# Shaping a nanobody against ribosomal protein uL23

The nanobody covers a patch of bacterial uL23, a protein of the large ribosomal subunit, where the end of a helix lies beside the C-terminal tail. Phenylalanines, an isoleucine, a leucine and a proline form a hydrophobic surface bordered by charged side chains.

Target sequence: MDARDILIRPLITERTTELMAEGKYVFVVAKAANKIEISKAVSDIFKVKVESVNTVNVLGKVKRMGRSIGKRSDYKKAIVKLAAGETIEFFEA

Starting nanobody: EVQLVESGGGLVQAGESLRLSCAASGSTAGIYKYGWYRQPPGKQREGVAAIYDGDYIMYAESVKGRFAISKANAKNTVYLQMNSLRPEDTAVYYCKVKDKTRSYWGQGTQVTVSS

Numbering runs sequentially along each chain and follows no antibody scheme. Residues belong to the binder unless marked as the target's. Every structure and every effect on binding here is computed, not measured.

At the start, Tyr32, Tyr52 and Tyr56 gather around target Phe46, while Tyr37 and Met58 rest on target Phe91. Asp53 pairs with target Lys47, and Lys96 with target Glu89. Each step mutates the incumbent, the best design so far.

## Step 1: Y52I

What happens when a CDR2 tyrosine becomes isoleucine?

Prediction: Computed binding goes down. Tyr52 lies against target Ile45 and Phe46 and hydrogen-bonds to the backbone of target Glu89. The variant cannot be placed reliably, perhaps because a short, branched chain covers less surface than a ring.

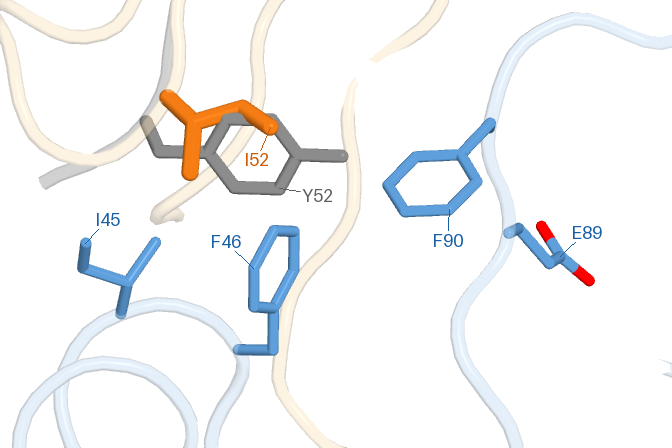
Y52I beside target Ile45, Phe46, Glu89 and Phe90, with the old side chain gray, the new one orange and target residues blue. Throughout, dashed lines are the polar contacts of just the one model drawn; some don't hold up in repeat predictions, and the text doesn't count them.

## Step 2: Y59H

How does histidine fare in place of another CDR2 tyrosine?

Prediction: The mutation is predicted to be neutral and is not kept. Either ring only grazes target Phe91, so little seems to be at stake.

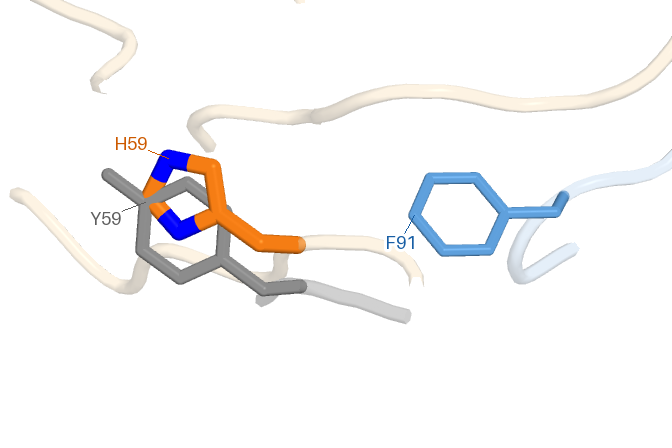
Y59H beside target Phe91.

## Step 3: G54S

What comes of giving a CDR2 glycine a small polar side chain?

Prediction: Predicted affinity rises, and Ser54 joins the incumbent. Glycine brushes target Arg4, and serine also brushes target Ile45. Elsewhere, Asp55 settles against target Arg4, Tyr37 gains a hydrogen bond to the backbone of target Glu92, and Tyr52 loses its hydrogen bond. The benefit may be indirect, since serine restricts a loop more than glycine does.

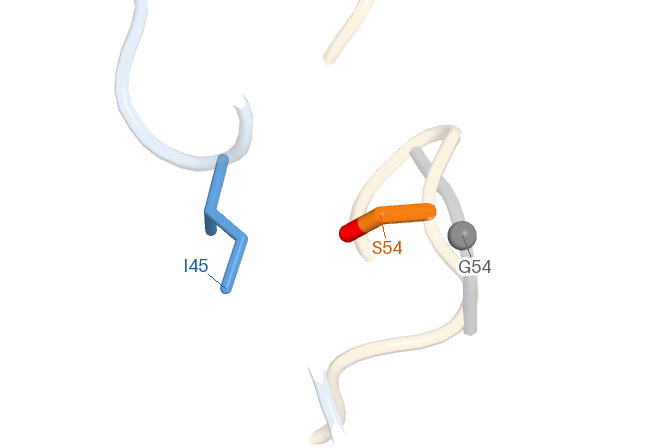
G54S beside target Ile45.

## Step 4: Y32F, Y52K and D55G

Suppose CDR1 loses a hydroxyl while CDR2 gains a lysine and loses an acid: what follows?

Prediction: The variant scores far below the incumbent. Beforehand, Tyr32 meets target Lys47, Tyr52 covers target Ile45 and Phe46, and Asp55 forms a salt bridge with target Arg4. Afterwards, no dependable pose emerges. Putting charge on a hydrophobic patch is a plausible cause, though it is not isolated.

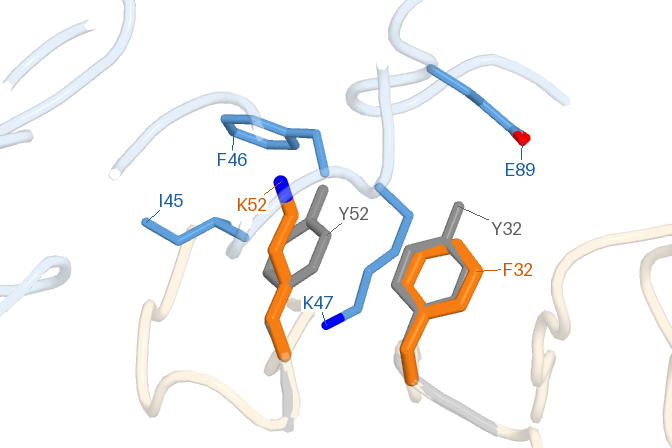
Y52K and Y32F laid onto the earlier pose, with target Ile45, Phe46, Lys47 and Glu89.

## Step 5: D55G

What does removing that CDR2 acid do by itself?

Prediction: Computed binding holds steady, and the incumbent stays. The salt bridge to target Arg4 disappears, but Ser54 gains a backbone hydrogen bond to that arginine, which may compensate.

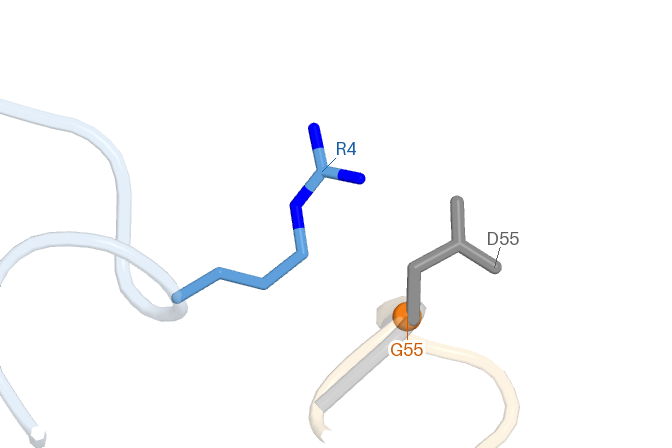
D55G beside target Arg4.

## Step 6: K33Q

What if a CDR1 lysine becomes uncharged glutamine?

Prediction: The mutation is predicted to strengthen binding and is carried forward. Lys33 hydrogen-bonds to the backbone of target Glu89 and Phe90, whereas Gln33 has no lasting contact. Tyr37 shifts its hydrogen bond from target Glu92 to target Glu89, Glu61 meets target Ala93, and Lys100 leaves target Lys47. Removing the lysine may let the target's tail settle more favorably.

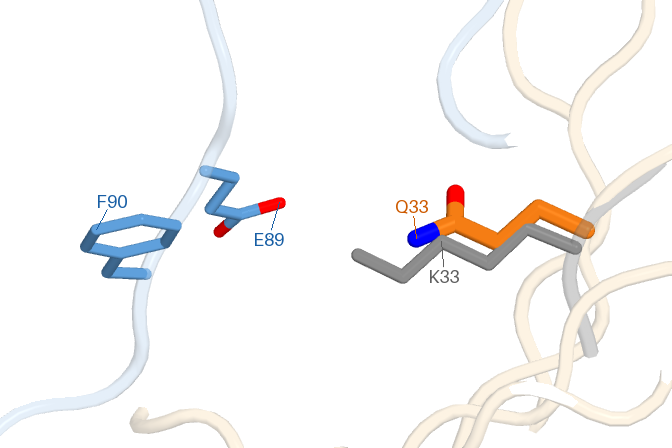
K33Q beside target Glu89 and Phe90.

## Step 7: Y32N and D55E

How do a small amide in CDR1 and a longer acid in CDR2 fare together?

Prediction: Predicted affinity falls sharply. Tyr32 rests on target Phe46 and Lys47 and Asp55 pairs with target Arg4, but the variant's placement is uncertain. Since position 55 tolerates glycine, the missing ring is the likelier cause.

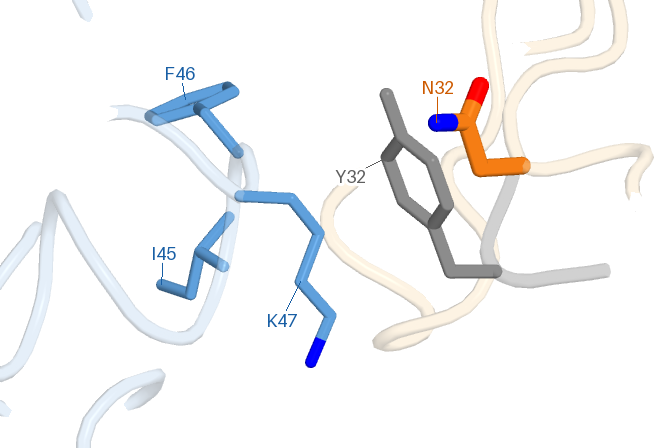
Y32N beside target Ile45, Phe46 and Lys47.

## Step 8: Y52F and S103D

What results from dropping a CDR2 hydroxyl and adding a CDR3 acid?

Prediction: The variant scores above the incumbent and replaces it. Phe52 keeps tyrosine's contacts with target Ile45 and Phe46, and Met58 now reaches that phenylalanine too. Position 103 has no stable contact before or after. The hydroxyl, whose hydrogen bond vanished in step 3, looks dispensable, although neither mutation can be credited alone.

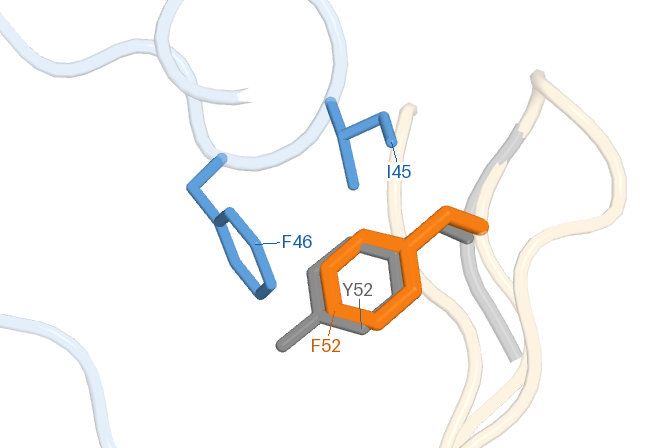
Y52F beside target Ile45 and Phe46.

## Step 9: D53E, S54R and M58I

How does CDR2 respond to a longer acid, an arginine and a branched hydrophobic residue?

Prediction: Together they are predicted to be deleterious. Glu53 touches target Ile45 and Lys47 but lacks aspartate's salt bridge. Arg54, reaching further than serine, forms one with target Asp44. Ile58 keeps target Pro10 and Phe91 but trades target Phe46 for Phe90. Asp103 also ends up near the like charge of target Glu89. These costs may outweigh the new ion pair.

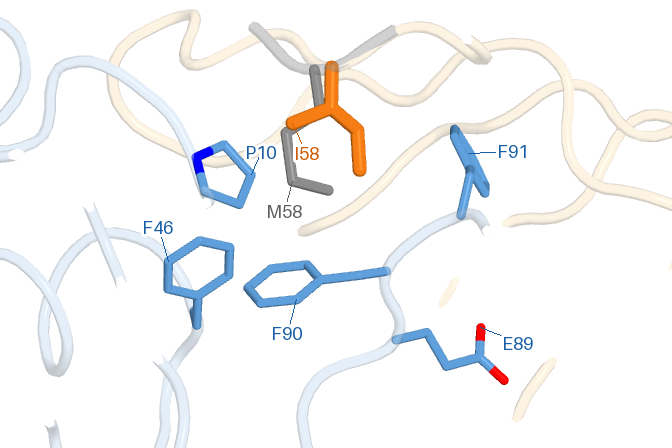
M58I among target Pro10, Phe46, Phe90 and Phe91.

## Step 10: D55G

What does glycine at 55 do now that Gln33, Phe52 and Asp103 are present?

Prediction: Predicted affinity is about the same, so Asp55 stays. Glycine gives up the salt bridge and only skims target Arg4. Exposed ion pairs often contribute little because water competes for both partners.

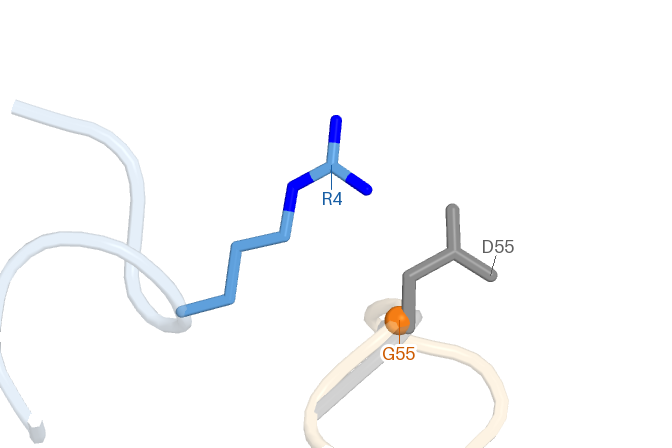
D55G next to target Arg4.

## Step 11: A50M, Y56F and M58S

What if CDR2 gains bulk at 50, loses a hydroxyl at 56 and shrinks at 58?

Prediction: Computed binding goes down steeply. Met50 adds target Glu89 to alanine's contact with target Phe91. Phe56 leaves target Arg4 and Ile45 for the area around target Pro10 and Phe27. Ser58 replaces methionine's hydrophobic contacts with hydrogen bonds to target Phe91 and Glu92. The polar bonds seemingly fail to repay the lost packing, but blame cannot be divided.

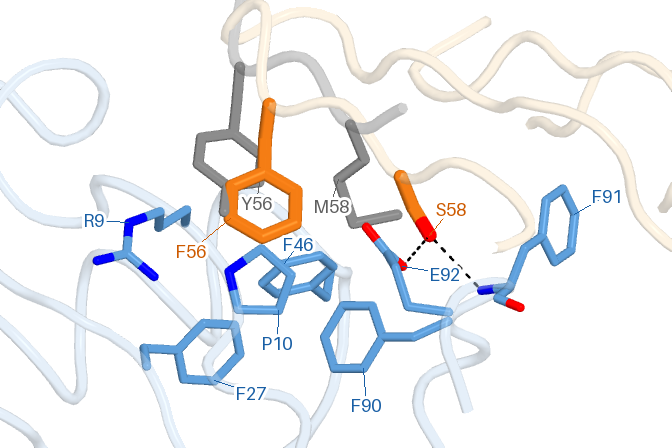
Y56F and M58S among target Pro10, Phe27, Phe46, Phe91 and Glu92.

## Step 12: D55G and D99T

What is the effect of removing one acid each from CDR2 and CDR3?

Prediction: The variant scores about level with the incumbent and is set aside. Gly55 again loses the bridge to target Arg4, and neither residue at 99 consistently reaches the target.

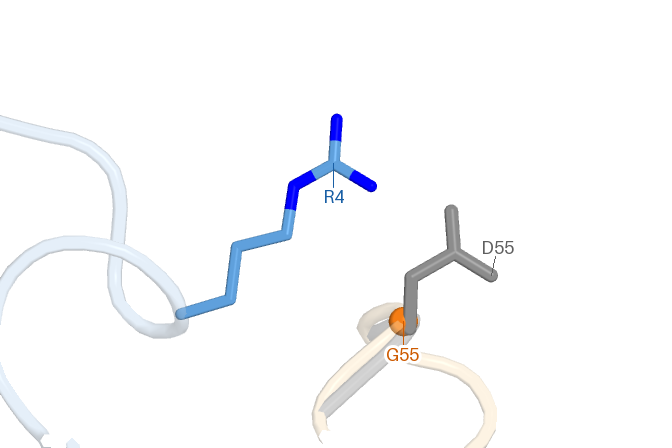
D55G with target Arg4.

## Step 13: M58Q

How does glutamine compare with the similarly sized methionine in CDR2?

Prediction: It is predicted to weaken binding. Met58 spans target Pro10, Phe46 and Phe91. Gln58 keeps only the last of these, while hydrogen-bonding to the backbone of target Glu89 and Phe91. Hydrophobic coverage appears to be worth more here than extra hydrogen bonds.

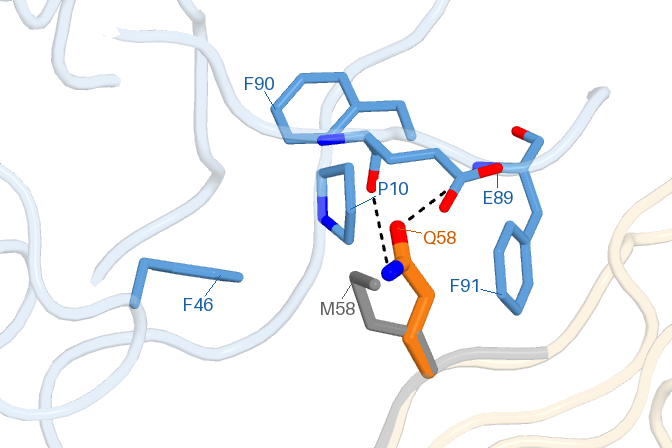
M58Q among target Pro10, Phe46, Glu89 and Phe91.

## Step 14: Y32W, D55G and I57L

What happens with a larger CDR1 ring, plus glycine and leucine in CDR2?

Prediction: Computed binding goes up, and all three mutations are kept. In the outgoing incumbent Tyr32 leans only on target Lys47, whereas Trp32 also covers target Phe46. Gly55 drops the bridge to target Arg4 as Ser54 gains a backbone hydrogen bond to it, and Met58 leaves target Pro10. Neither residue at 57 makes steady contact. The broader ring is the likeliest contributor, though it is not tested alone.

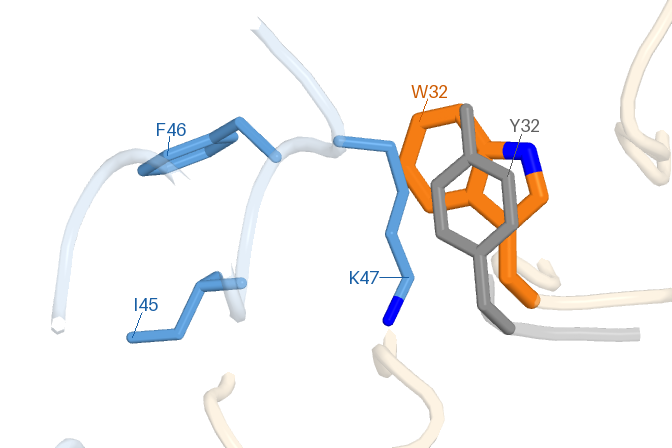
Y32W beside target Ile45, Phe46 and Lys47.

## Step 15: Y56F

What does removing just this CDR2 hydroxyl do?

Prediction: Predicted affinity falls. Tyr56 sits against target Arg4, Leu7, Ile45 and Phe46, while Phe56 exchanges target Arg4 for Arg9 and Pro10. Ser54 loses its hydrogen bond, and Met58 moves from target Phe46 to Pro10. The hydroxyl may help hold the ring, and with it the loop, in position.

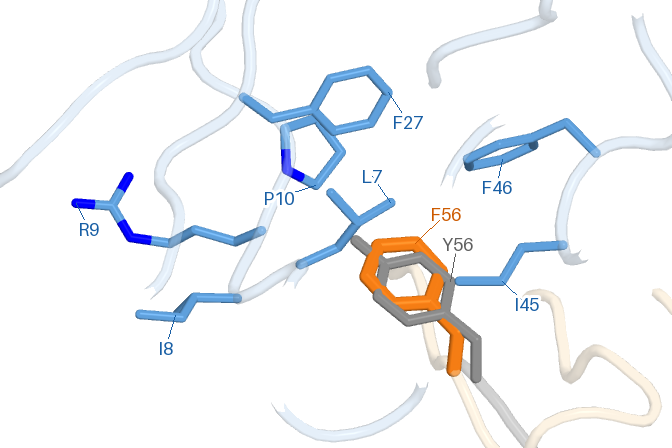
Y56F among target Leu7, Arg9, Pro10, Ile45 and Phe46.

## Step 16: W32Q and Y56I

What if glutamine and isoleucine replace rings in CDR1 and CDR2?

Prediction: The pair is predicted to be strongly deleterious. Both rings lie on target Phe46 and its neighbors, and without them no convincing complex forms. This fits a need for aromatic cover, without showing which loss matters more.

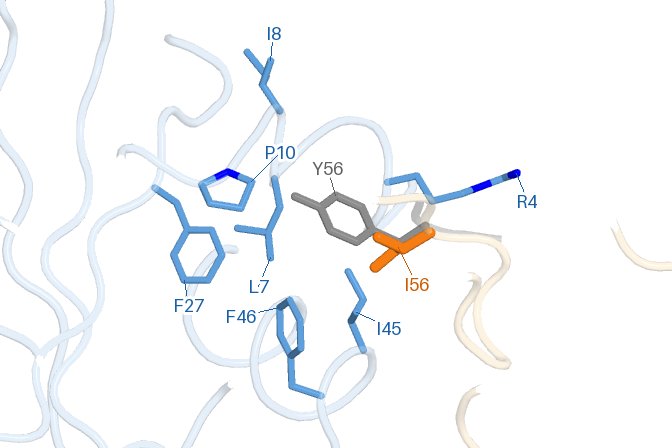
Y56I laid onto the earlier pose, with target Arg4, Leu7, Ile45 and Phe46.

## Step 17: K96D

What follows from reversing a charge in CDR3?

Prediction: The variant scores far below the incumbent. Lys96 forms a salt bridge with target Glu89, whereas Asp96 finds no stable partner and the nanobody docks differently. Repulsion between the two acids probably compounds the lost attraction.

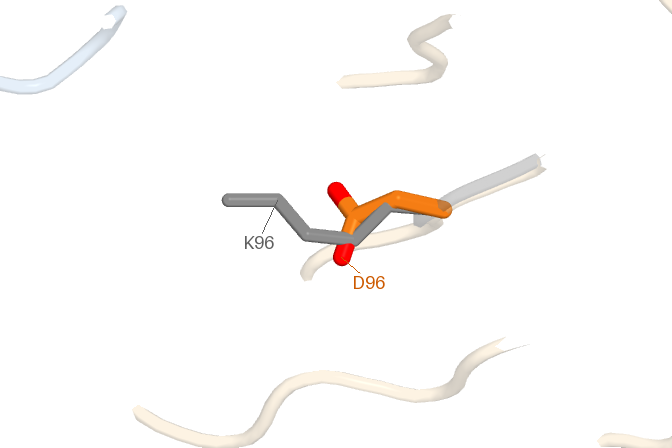
K96D, with the old binder laid onto the new pose.

## The resulting design

The best design comes from step 14 and carries Y32W, K33Q, Y52F, G54S, D55G, I57L and S103D. Its predicted binding is far stronger than the start's, and its interface is modelled with confidence.

Final sequence: EVQLVESGGGLVQAGESLRLSCAASGSTAGIWQYGWYRQPPGKQREGVAAIFDSGYLMYAESVKGRFAISKANAKNTVYLQMNSLRPEDTAVYYCKVKDKTRDYWGQGTQVTVSS

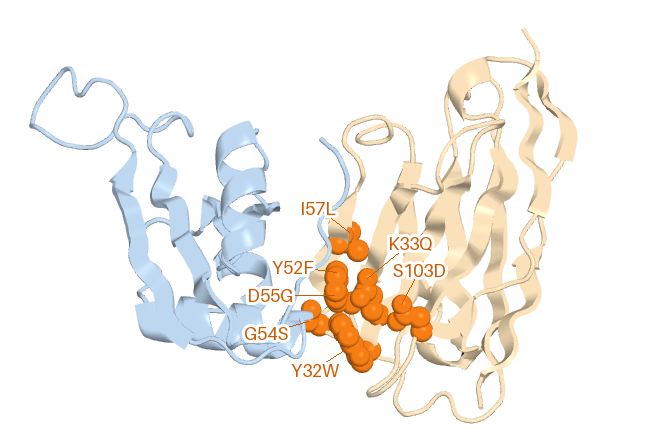
The final complex, with the target pale blue, the binder pale orange and side chains that differ from the start as orange spheres.

## What this target wants

The predictions favor aromatic rings around target Ile45, Phe46 and Lys47: tryptophan at binder position 32, phenylalanine at 52 and tyrosine, hydroxyl included, at 56. At 58 they favor flexible, hydrophobic methionine, which links target Phe46 to the tail, where Tyr37 and Ala50 also cover target Phe91.

Among the charges, Lys96 opposite target Glu89 has the clearest support. Asp53 opposite target Lys47 persists but is never tested alone, and the acid at 55 is dispensable. Glutamine at 33 and serine at 54 are favored, apparently through their effects on neighboring contacts.

The predictions argue against replacing the rings with aliphatic or polar side chains, trading hydrophobic contact at 58 for hydrogen bonds, and placing an acid at 96.